The target was a cupin 2 conserved barrel domain-containing protein from the Parcubacteria group, or possibly one domain of it.

Target sequence: MESKEQKIEELKQKGYDPVYVWDAEPNEEDPDHTHPFDTHLIILGGEIEIRMENKSIILQSGNVIDILREKVHYGKAGIQGCRYIVAEKH

Its site combined strands and loops. The strands offered the aromatic rings of Y20 and W22 and the acidic side chains of E28 and E88, while a loop running from P31 to F37 offered exposed backbone and the histidines H33 and H35. The binder was a largely helical minibinder of 88 residues.

Starting design: VPNTVYFSEFTPEQREVAIIAIKRAIKRLRPMEEVPSPETKRTIGAAERMLEAAEGGRDFTASPEDFRSAVEAVAAHNSLLLPLLLAR

Predicted starting complex, target first:
């Protein structure tokens, strides 16, 4: 099974910088926001709701999502929190 | 050149969103497994002072360099805040 470190290194080799792990606290909420860069998320554990364009999806371990720059989105970690890789492409 | 964020003029909702964004910016800058550069440490320090001001409902004033780096770090998490952070 590929380690967290191996996944991070692969993403860096694909041109993502920075690549890091985010540990969201239980029920941690990010109100609607945007980034000036593209974001690739890989869920490692727990769950997180991501809402974009009035559509919500619940992401769990192994799920992946791309959030393009300037796309408004909302995030809320589940009751167990959520741990995920964040990869930014500037 | 701007050097002040007027948190005293934010609505309660604007301040809450800003506080969340500042906290997220600090968390993004503080890598768990790497020693941050002197520049990154300085930016974290400025952002921490900005957070303290925002939480207290007080204006944040800094050198132009610290202001720019802290505001850019916050805008990286939430670019929707940029006009509010730069308002006069």
């Amino acid at each position: 099974m590929e380690s967290k470190e191996q996944k991070i290194e692969e993403l860096k080799q694909k041109g993502y910088d920075p690549v890091y792990v985010w540990d969201a606290e239980p029920n941690e909420e990010d109100p609607d926001h945007t980034h000036p860069f593209d974001t690739h998320l890989i869920i490692l554990g727990g769950e997180i709701e991501i809402r974009m364009e009035n559509k919500s999806i619940i992401l769990q371990s192994g799920n992946v999502i791309d959030i393009l720059r300037e796309k408004v989105h909302y995030g809320k970690a589940g009751i167990q929190g959520c741990r995920y890789i964040v990869a930014e492409k500037h | 050149v701007p050097n002040t964020v007027y948190f005293s003029e934010f609505t309660p909702e604007q301040r809450e969103v800003a506080i969340i964004a500042i906290k997220r910016a600090i968390k993004r800058l503080r890598p768990m497994e790497e020693v941050p550069s002197p520049e990154t440490k300085r930016t974290i320090g400025a952002a921490e002072r900005m957070l303290e001001a925002a939480e207290g409902g007080r204006d944040f004033t800094a050198s132009p360099e610290d202001f720019r780096s802290a505001v850019e770090a916050v805008a990286a998490h939430n670019s929707l805040l940029l006009p509010l952070l730069l308002a006069r």

From the binder's first helix, I20 rested on the target's P31, while R24, K27 and R28 paired with target acids and lay against the aromatic rings. Binder residues 76 to 80, spanning the third and fourth helices, met the target's loop. Each candidate was made from the best design so far, called the reference, and compared with it. All structures and binding outcomes here were computational predictions, and none was measured.

The first candidate carried A75V, in the third helix. Binding with this edit was predicted to hold. The alanine had only grazed the target's T34 and P36, and valine did the same, so the added bulk apparently found nothing to fill. The binder's S79 and L80 lost some contact with the loop at no evident cost, and the reference stayed.

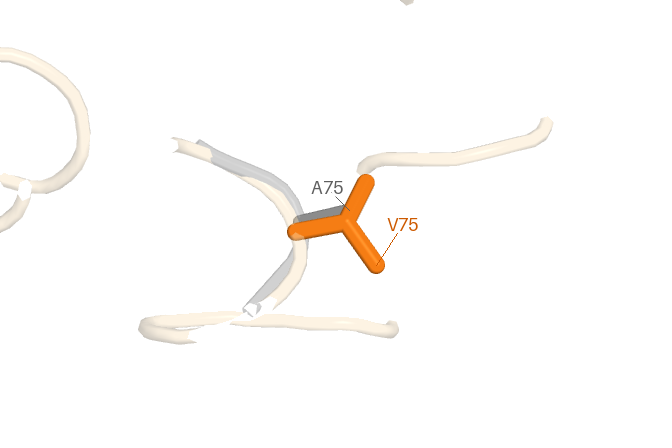
A75V, with no target residue near enough to draw; close-ups show the old side chain in gray, the new one in orange and target residues in blue. Throughout, dashed lines are the polar contacts of just the one model drawn; only those that persist from model to model count as bonds in the text.

Next came R28I, in the first helix. Taken on its own, it appeared to disfavor predicted binding strongly. The arginine had lain against the target's Y20 and formed a salt bridge with its E88. Isoleucine is short and uncharged and cannot make that bridge, which may be why the binder could no longer be placed reliably. The edit was dropped.

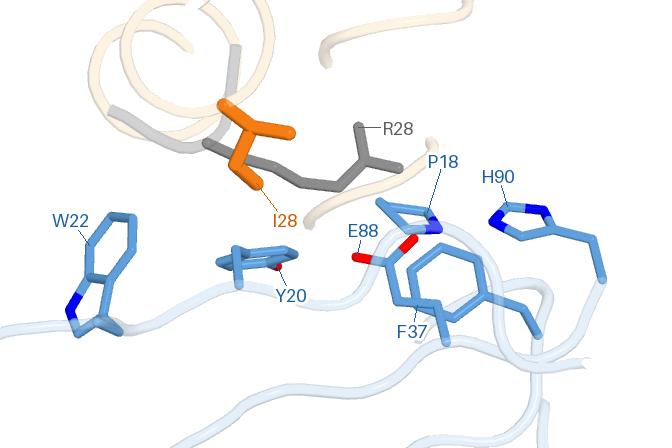
R28I, with the target's Y20, W22, F37 and E88.

With L80F, in the fourth helix, the modelled complex seemed far more loosely bound. Leucine had touched the target's H33 and T34, whereas phenylalanine reached D32, H33 and V72. Meanwhile, the binder's K27 lost its salt bridge to the target's E28, and R24 its hydrogen bond to the backbone of the target's E29. Accommodating the rigid ring may have disturbed the fit farther away, and leucine stayed.

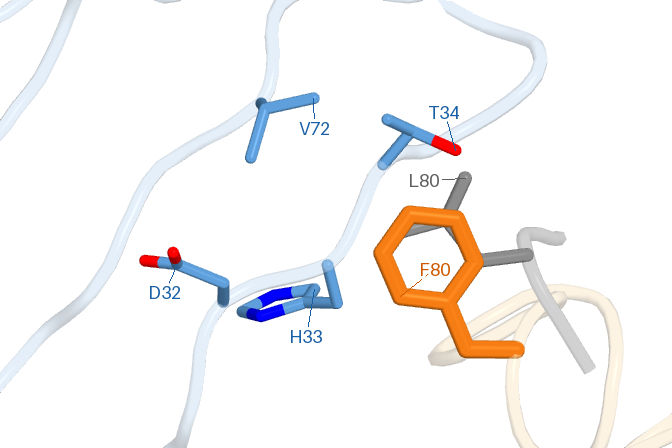
L80F, beside the target's D32, H33, T34 and V72.

The complex with the binder bearing P31N, in the first helix, was predicted to be tighter than the reference. The proline had made no steady contact, but asparagine settled against the target's Y20. The binder's M32 also gained packing on the target's P18 and Y20, and R28 on its F37, although R24 gave up some contact. Proline lacks the backbone NH that a helix uses for hydrogen bonding, so removing it may have let this turn sit better. This candidate became the reference.

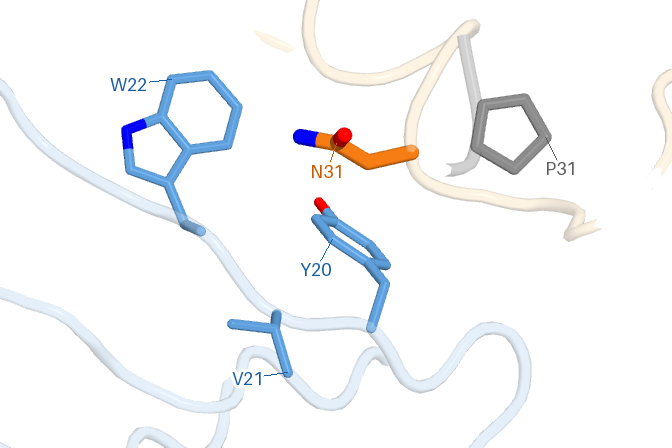
P31N, with the target's Y20, V21 and W22.

S79A and L80A came together in the fourth helix, and modelled binding held. Alanine at 79 lost the serine's hydrogen bonds to the target's T34 and E70 but kept the backbone-to-backbone bond with T34. Alanine at 80 only brushed T34, where leucine had packed. This suggested that the main chain did much of the work here. Neither edit was kept.

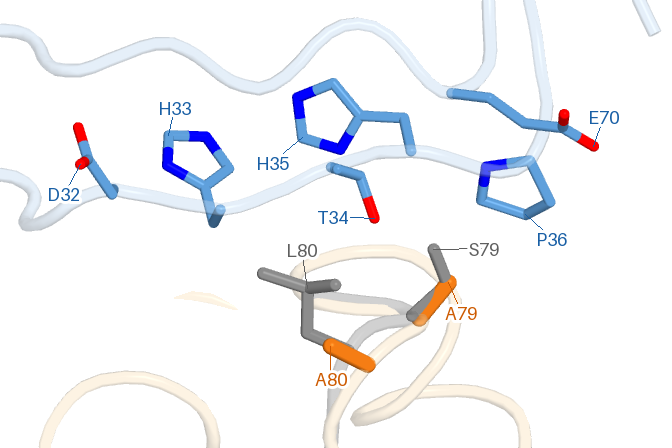
S79A and L80A, along the target's D32 to P36 and near its E70.

By itself, M32I in the first helix appeared neutral for predicted binding. Isoleucine covered the target's P18 and Y20 as methionine had, though the binder's R28 came away from the target's F37. Either hydrophobic side chain seemed to suit this pair of rings, and the reference was unchanged.

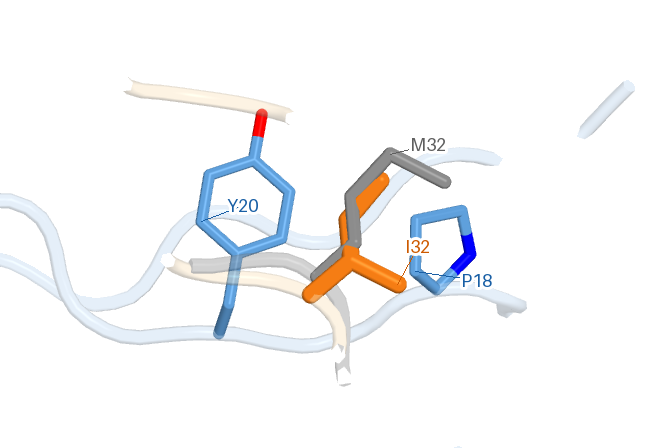
M32I, against the target's P18 and Y20.

With R28Y, the modelled complex seemed more loosely bound. Tyrosine lay against the target's Y20, but the arginine's packing on F37 and salt bridge to E88 were gone. The binder's N31 also lost the target's Y20, and H77 lost the target's D30 and H33. An aromatic contact was apparently a poor trade for the charge pair, so arginine remained.

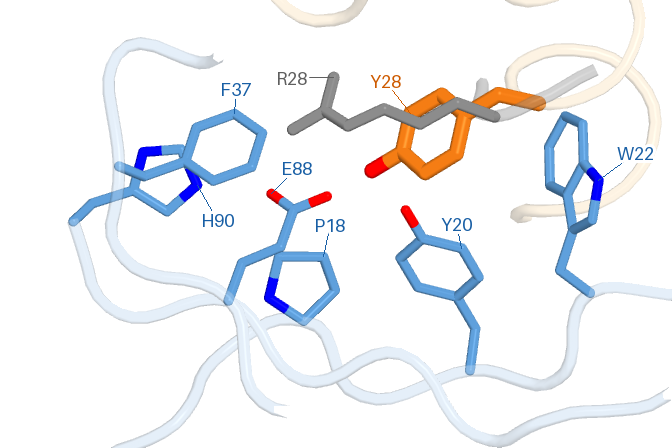
R28Y, among the target's Y20, W22, F37 and E88.

The complex formed with A76S and L80A, in the third and fourth helices, was likely no different in predicted strength from the reference. Serine kept the alanine's hydrogen bond to the target's H35, which came from the backbone and needed no particular side chain. Position 80 again lost most of its packing on the target's T34, while the binder's H77 gained some on H35. Small residues seemed tolerable at both positions, but the pair was not carried forward.

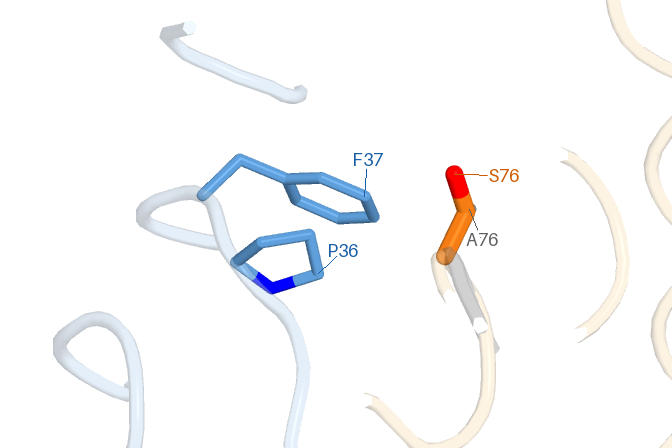
A76S, near the target's P36 and F37.

Binding with N31F was predicted to hold. Asparagine had touched only the target's Y20, and phenylalanine spread over Y20, W22 and D23, with neighboring contacts shifting around it. The wider contact brought no clear benefit. That such different side chains did equally well fitted the idea that the earlier gain came from removing proline. Asparagine stayed.

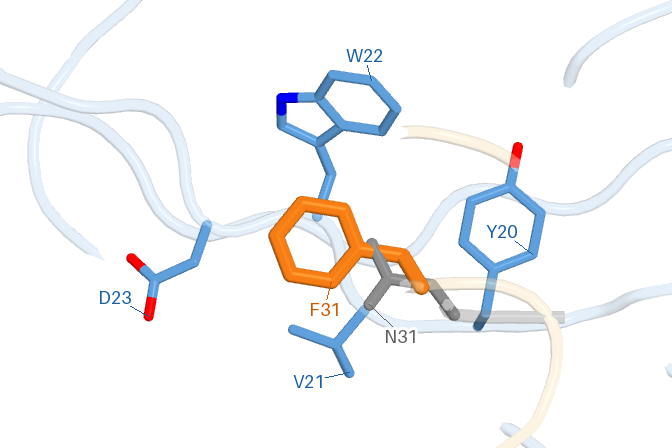
N31F, over the target's Y20, V21, W22 and D23.

Taken alone, K27L in the first helix appeared to disfavor modelled binding heavily. Lysine had laid its carbon chain on the target's W22, while hydrogen bonding to the backbone of D23 and pairing with E28. Leucine packed on Y20 and W22 but could form neither polar link. The binder shifted, and its I20, R24 and M32 all lost contacts, suggesting that the lysine's charged tip helped locate the whole helix. The edit was discarded.

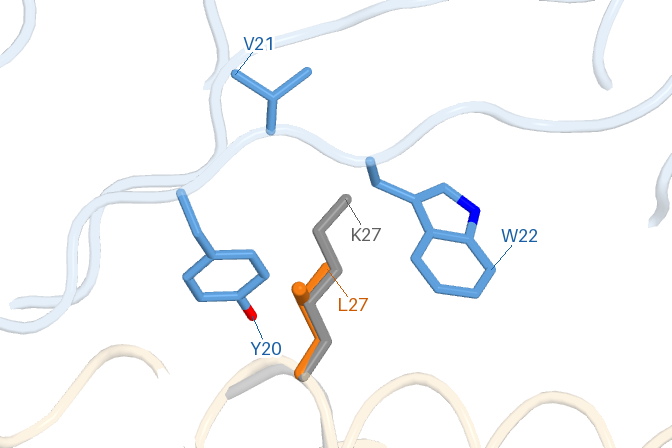
K27L, with the old binder laid onto the new pose beside the target's Y20, V21 and W22.

With V17N in the first helix and L80R in the fourth, the modelled complex seemed more tightly bound. Position 17 had no steady target contact before or after. Arginine at 80 kept the packing on the target's T34 and added a hydrogen bond to it from its own backbone. The binder's R24 regained contact with the target's E28 and E29, and S79 packed on its P36. The contacts pointed toward position 80, but this candidate could not separate the edits. Both entered the new reference.

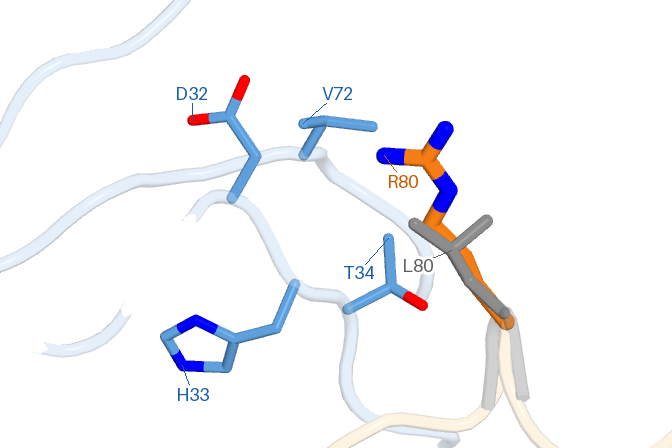
L80R, with the target's D32, H33, T34 and V72.

The complex with the binder bearing I20R, in the first helix, was predicted to be about as tight as the reference. Arginine rested on the target's P31 as isoleucine had, presumably through its carbon chain, and found no salt bridge. The binder's H77 and R80 lost some contact with the loop without evident penalty. Isoleucine was retained.

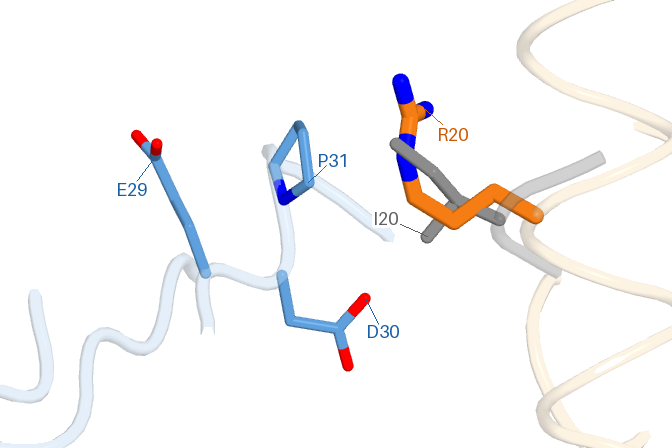
I20R, next to the target's E29, D30 and P31.

R28E and A76Q were tried together, and predicted binding worsened sharply. No trustworthy placement of the binder emerged. Glutamate put a negative charge where arginine had paired with the target's E88, and glutamine added bulk where alanine now packed on the target's F37. Either could have contributed, although the charge reversal fitted the earlier losses at 28. Both were dropped.

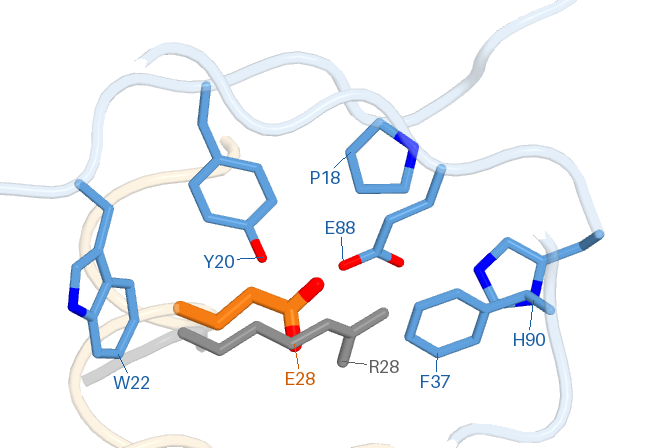
R28E, with the target's Y20, W22, F37 and E88.

R28Y was then tried on the current reference, and on its own it appeared to disfavor predicted binding strongly. Tyrosine again exchanged the salt bridge to the target's E88 for packing on Y20. The binder's S79 and R80 gained contacts on the loop, but R24 and M32 lost some on the other side of the site. The intervening edits had apparently not made the arginine dispensable, and it stayed.

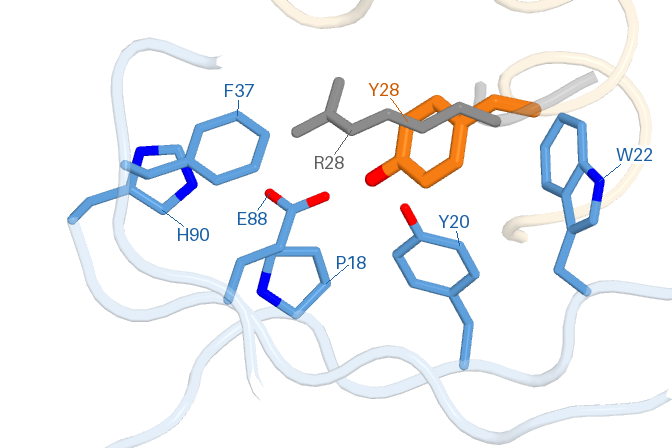
R28Y in the later design, near the target's Y20, W22, F37 and E88.

With R80E, the modelled complex seemed more loosely bound. Glutamate still packed on the target's T34 but lost the backbone hydrogen bond to it, and the bonds from the binder's N78 and S79 to T34 rearranged. A negative charge may also have been unwelcome near the target's D32. This single edit showed that the side chain at 80 mattered in this design, and arginine was kept.

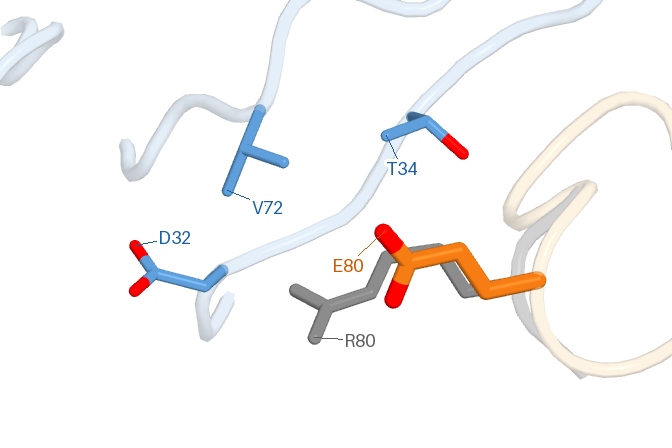
R80E, beside the target's D32, T34 and V72.

The complex formed with H77E, in the third helix, was predicted to be tighter than the reference. Histidine had packed on the target's H33 and made a backbone hydrogen bond to H35. Glutamate kept neither and sat close to the like charge of the target's D30, while the binder's R24 lost some contact with the target's E28 and E29. The contacts did not explain the gain. This candidate became the reference.

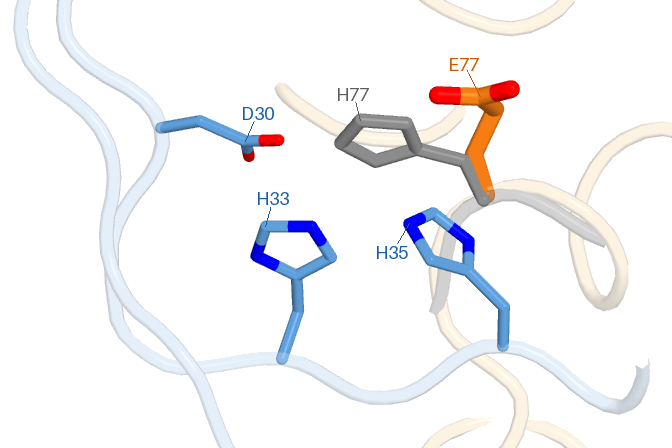
H77E, with the target's D30, H33 and H35.

With A76R and R80L together, predicted binding worsened. Arginine at 76 preserved the alanine's backbone bond to the target's H35 and its packing on F37. Leucine at 80 packed on the target's T34 without the backbone hydrogen bond, and the binder's S79 left the target's P36. Crowding at 76 or the loss of arginine at 80 could have been responsible, and neither edit was adopted.

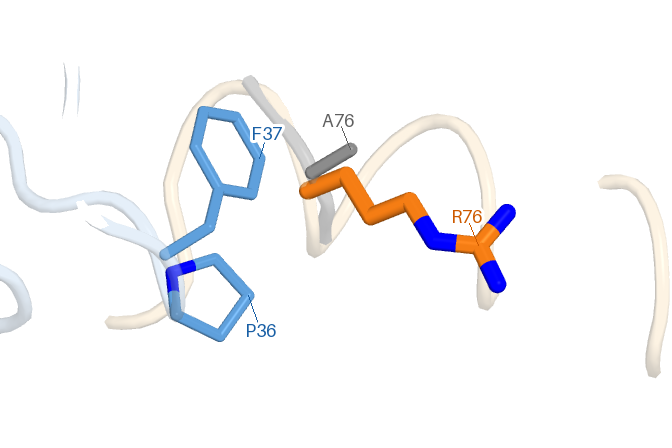
A76R, by the target's P36 and F37.

Taken on its own, A76I appeared to disfavor modelled binding strongly. Isoleucine made the same contacts with the target's H35 and F37 as alanine, but its neighbors suffered. The binder's S79 lost the target's P36, R80 lost its backbone bond to T34, and E77 moved away from D30. The branched side chain may have wedged this stretch away from the loop, so alanine remained.

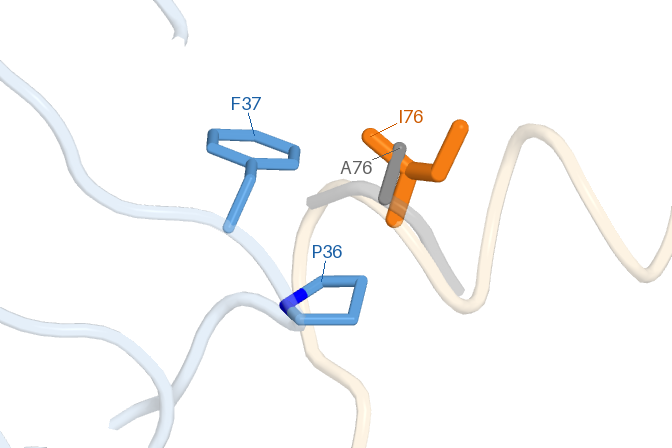
A76I, against the target's P36 and F37.

With R24E and E77M, the modelled complex seemed more loosely bound. Arginine at 24 had formed salt bridges with the target's E28 and D30. Glutamate kept the packing on W22 but faced those acids with a like charge. Methionine at 77 removed the charge near D30 yet only skimmed the target's loop, and the binder's R80 lost its backbone bond to T34. Repulsion at 24 was a plausible cause, though it was not tested alone. The reference stood.

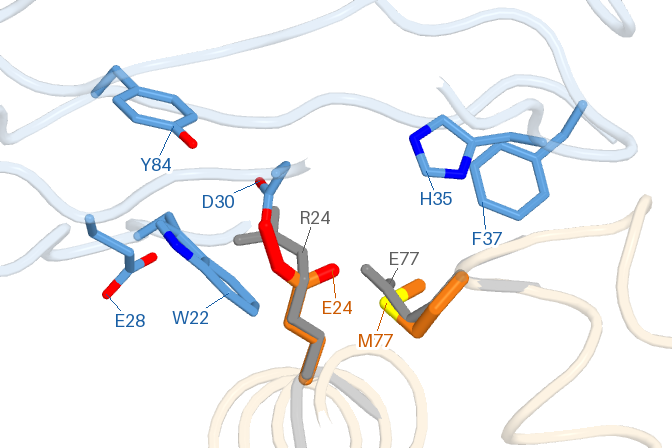
R24E and E77M, among the target's W22, E28, D30, H35 and F37.

The best design overall was the H77E candidate, which also carried P31N, V17N and L80R. It was predicted to bind far better than the starting design, with a confidently modelled interface.

Final design: VPNTVYFSEFTPEQRENAIIAIKRAIKRLRNMEEVPSPETKRTIGAAERMLEAAEGGRDFTASPEDFRSAVEAVAAENSRLLPLLLAR

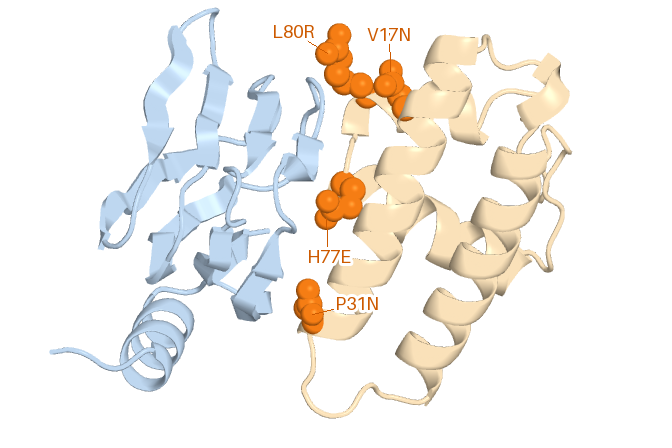
The final complex, with the target in pale blue, the binder in pale orange and the side chains that differ from the start as orange spheres.

For this target, the predictions favored long, positively charged side chains on the binder's first helix, able to lie across the target's Y20 and W22 and reach its acids. The evidence was strongest for R28, paired with the target's E88, and K27, paired with its E28. R24, bridging the target's E28 and D30, had less direct support. Nearby, binder position 31 did as well with phenylalanine as with asparagine, position 32 accepted methionine or isoleucine, and position 20 accepted isoleucine or arginine.

Along the target's loop, the predictions favored backbone hydrogen bonds to T34 and H35, with a small residue at binder position 76 and arginine at 80. Glutamate was preferred to histidine at 77, for reasons that remained unclear. They argued against removing the positive charge at 27 or 28, proline at 31, branched bulk at 76, and phenylalanine or glutamate at 80.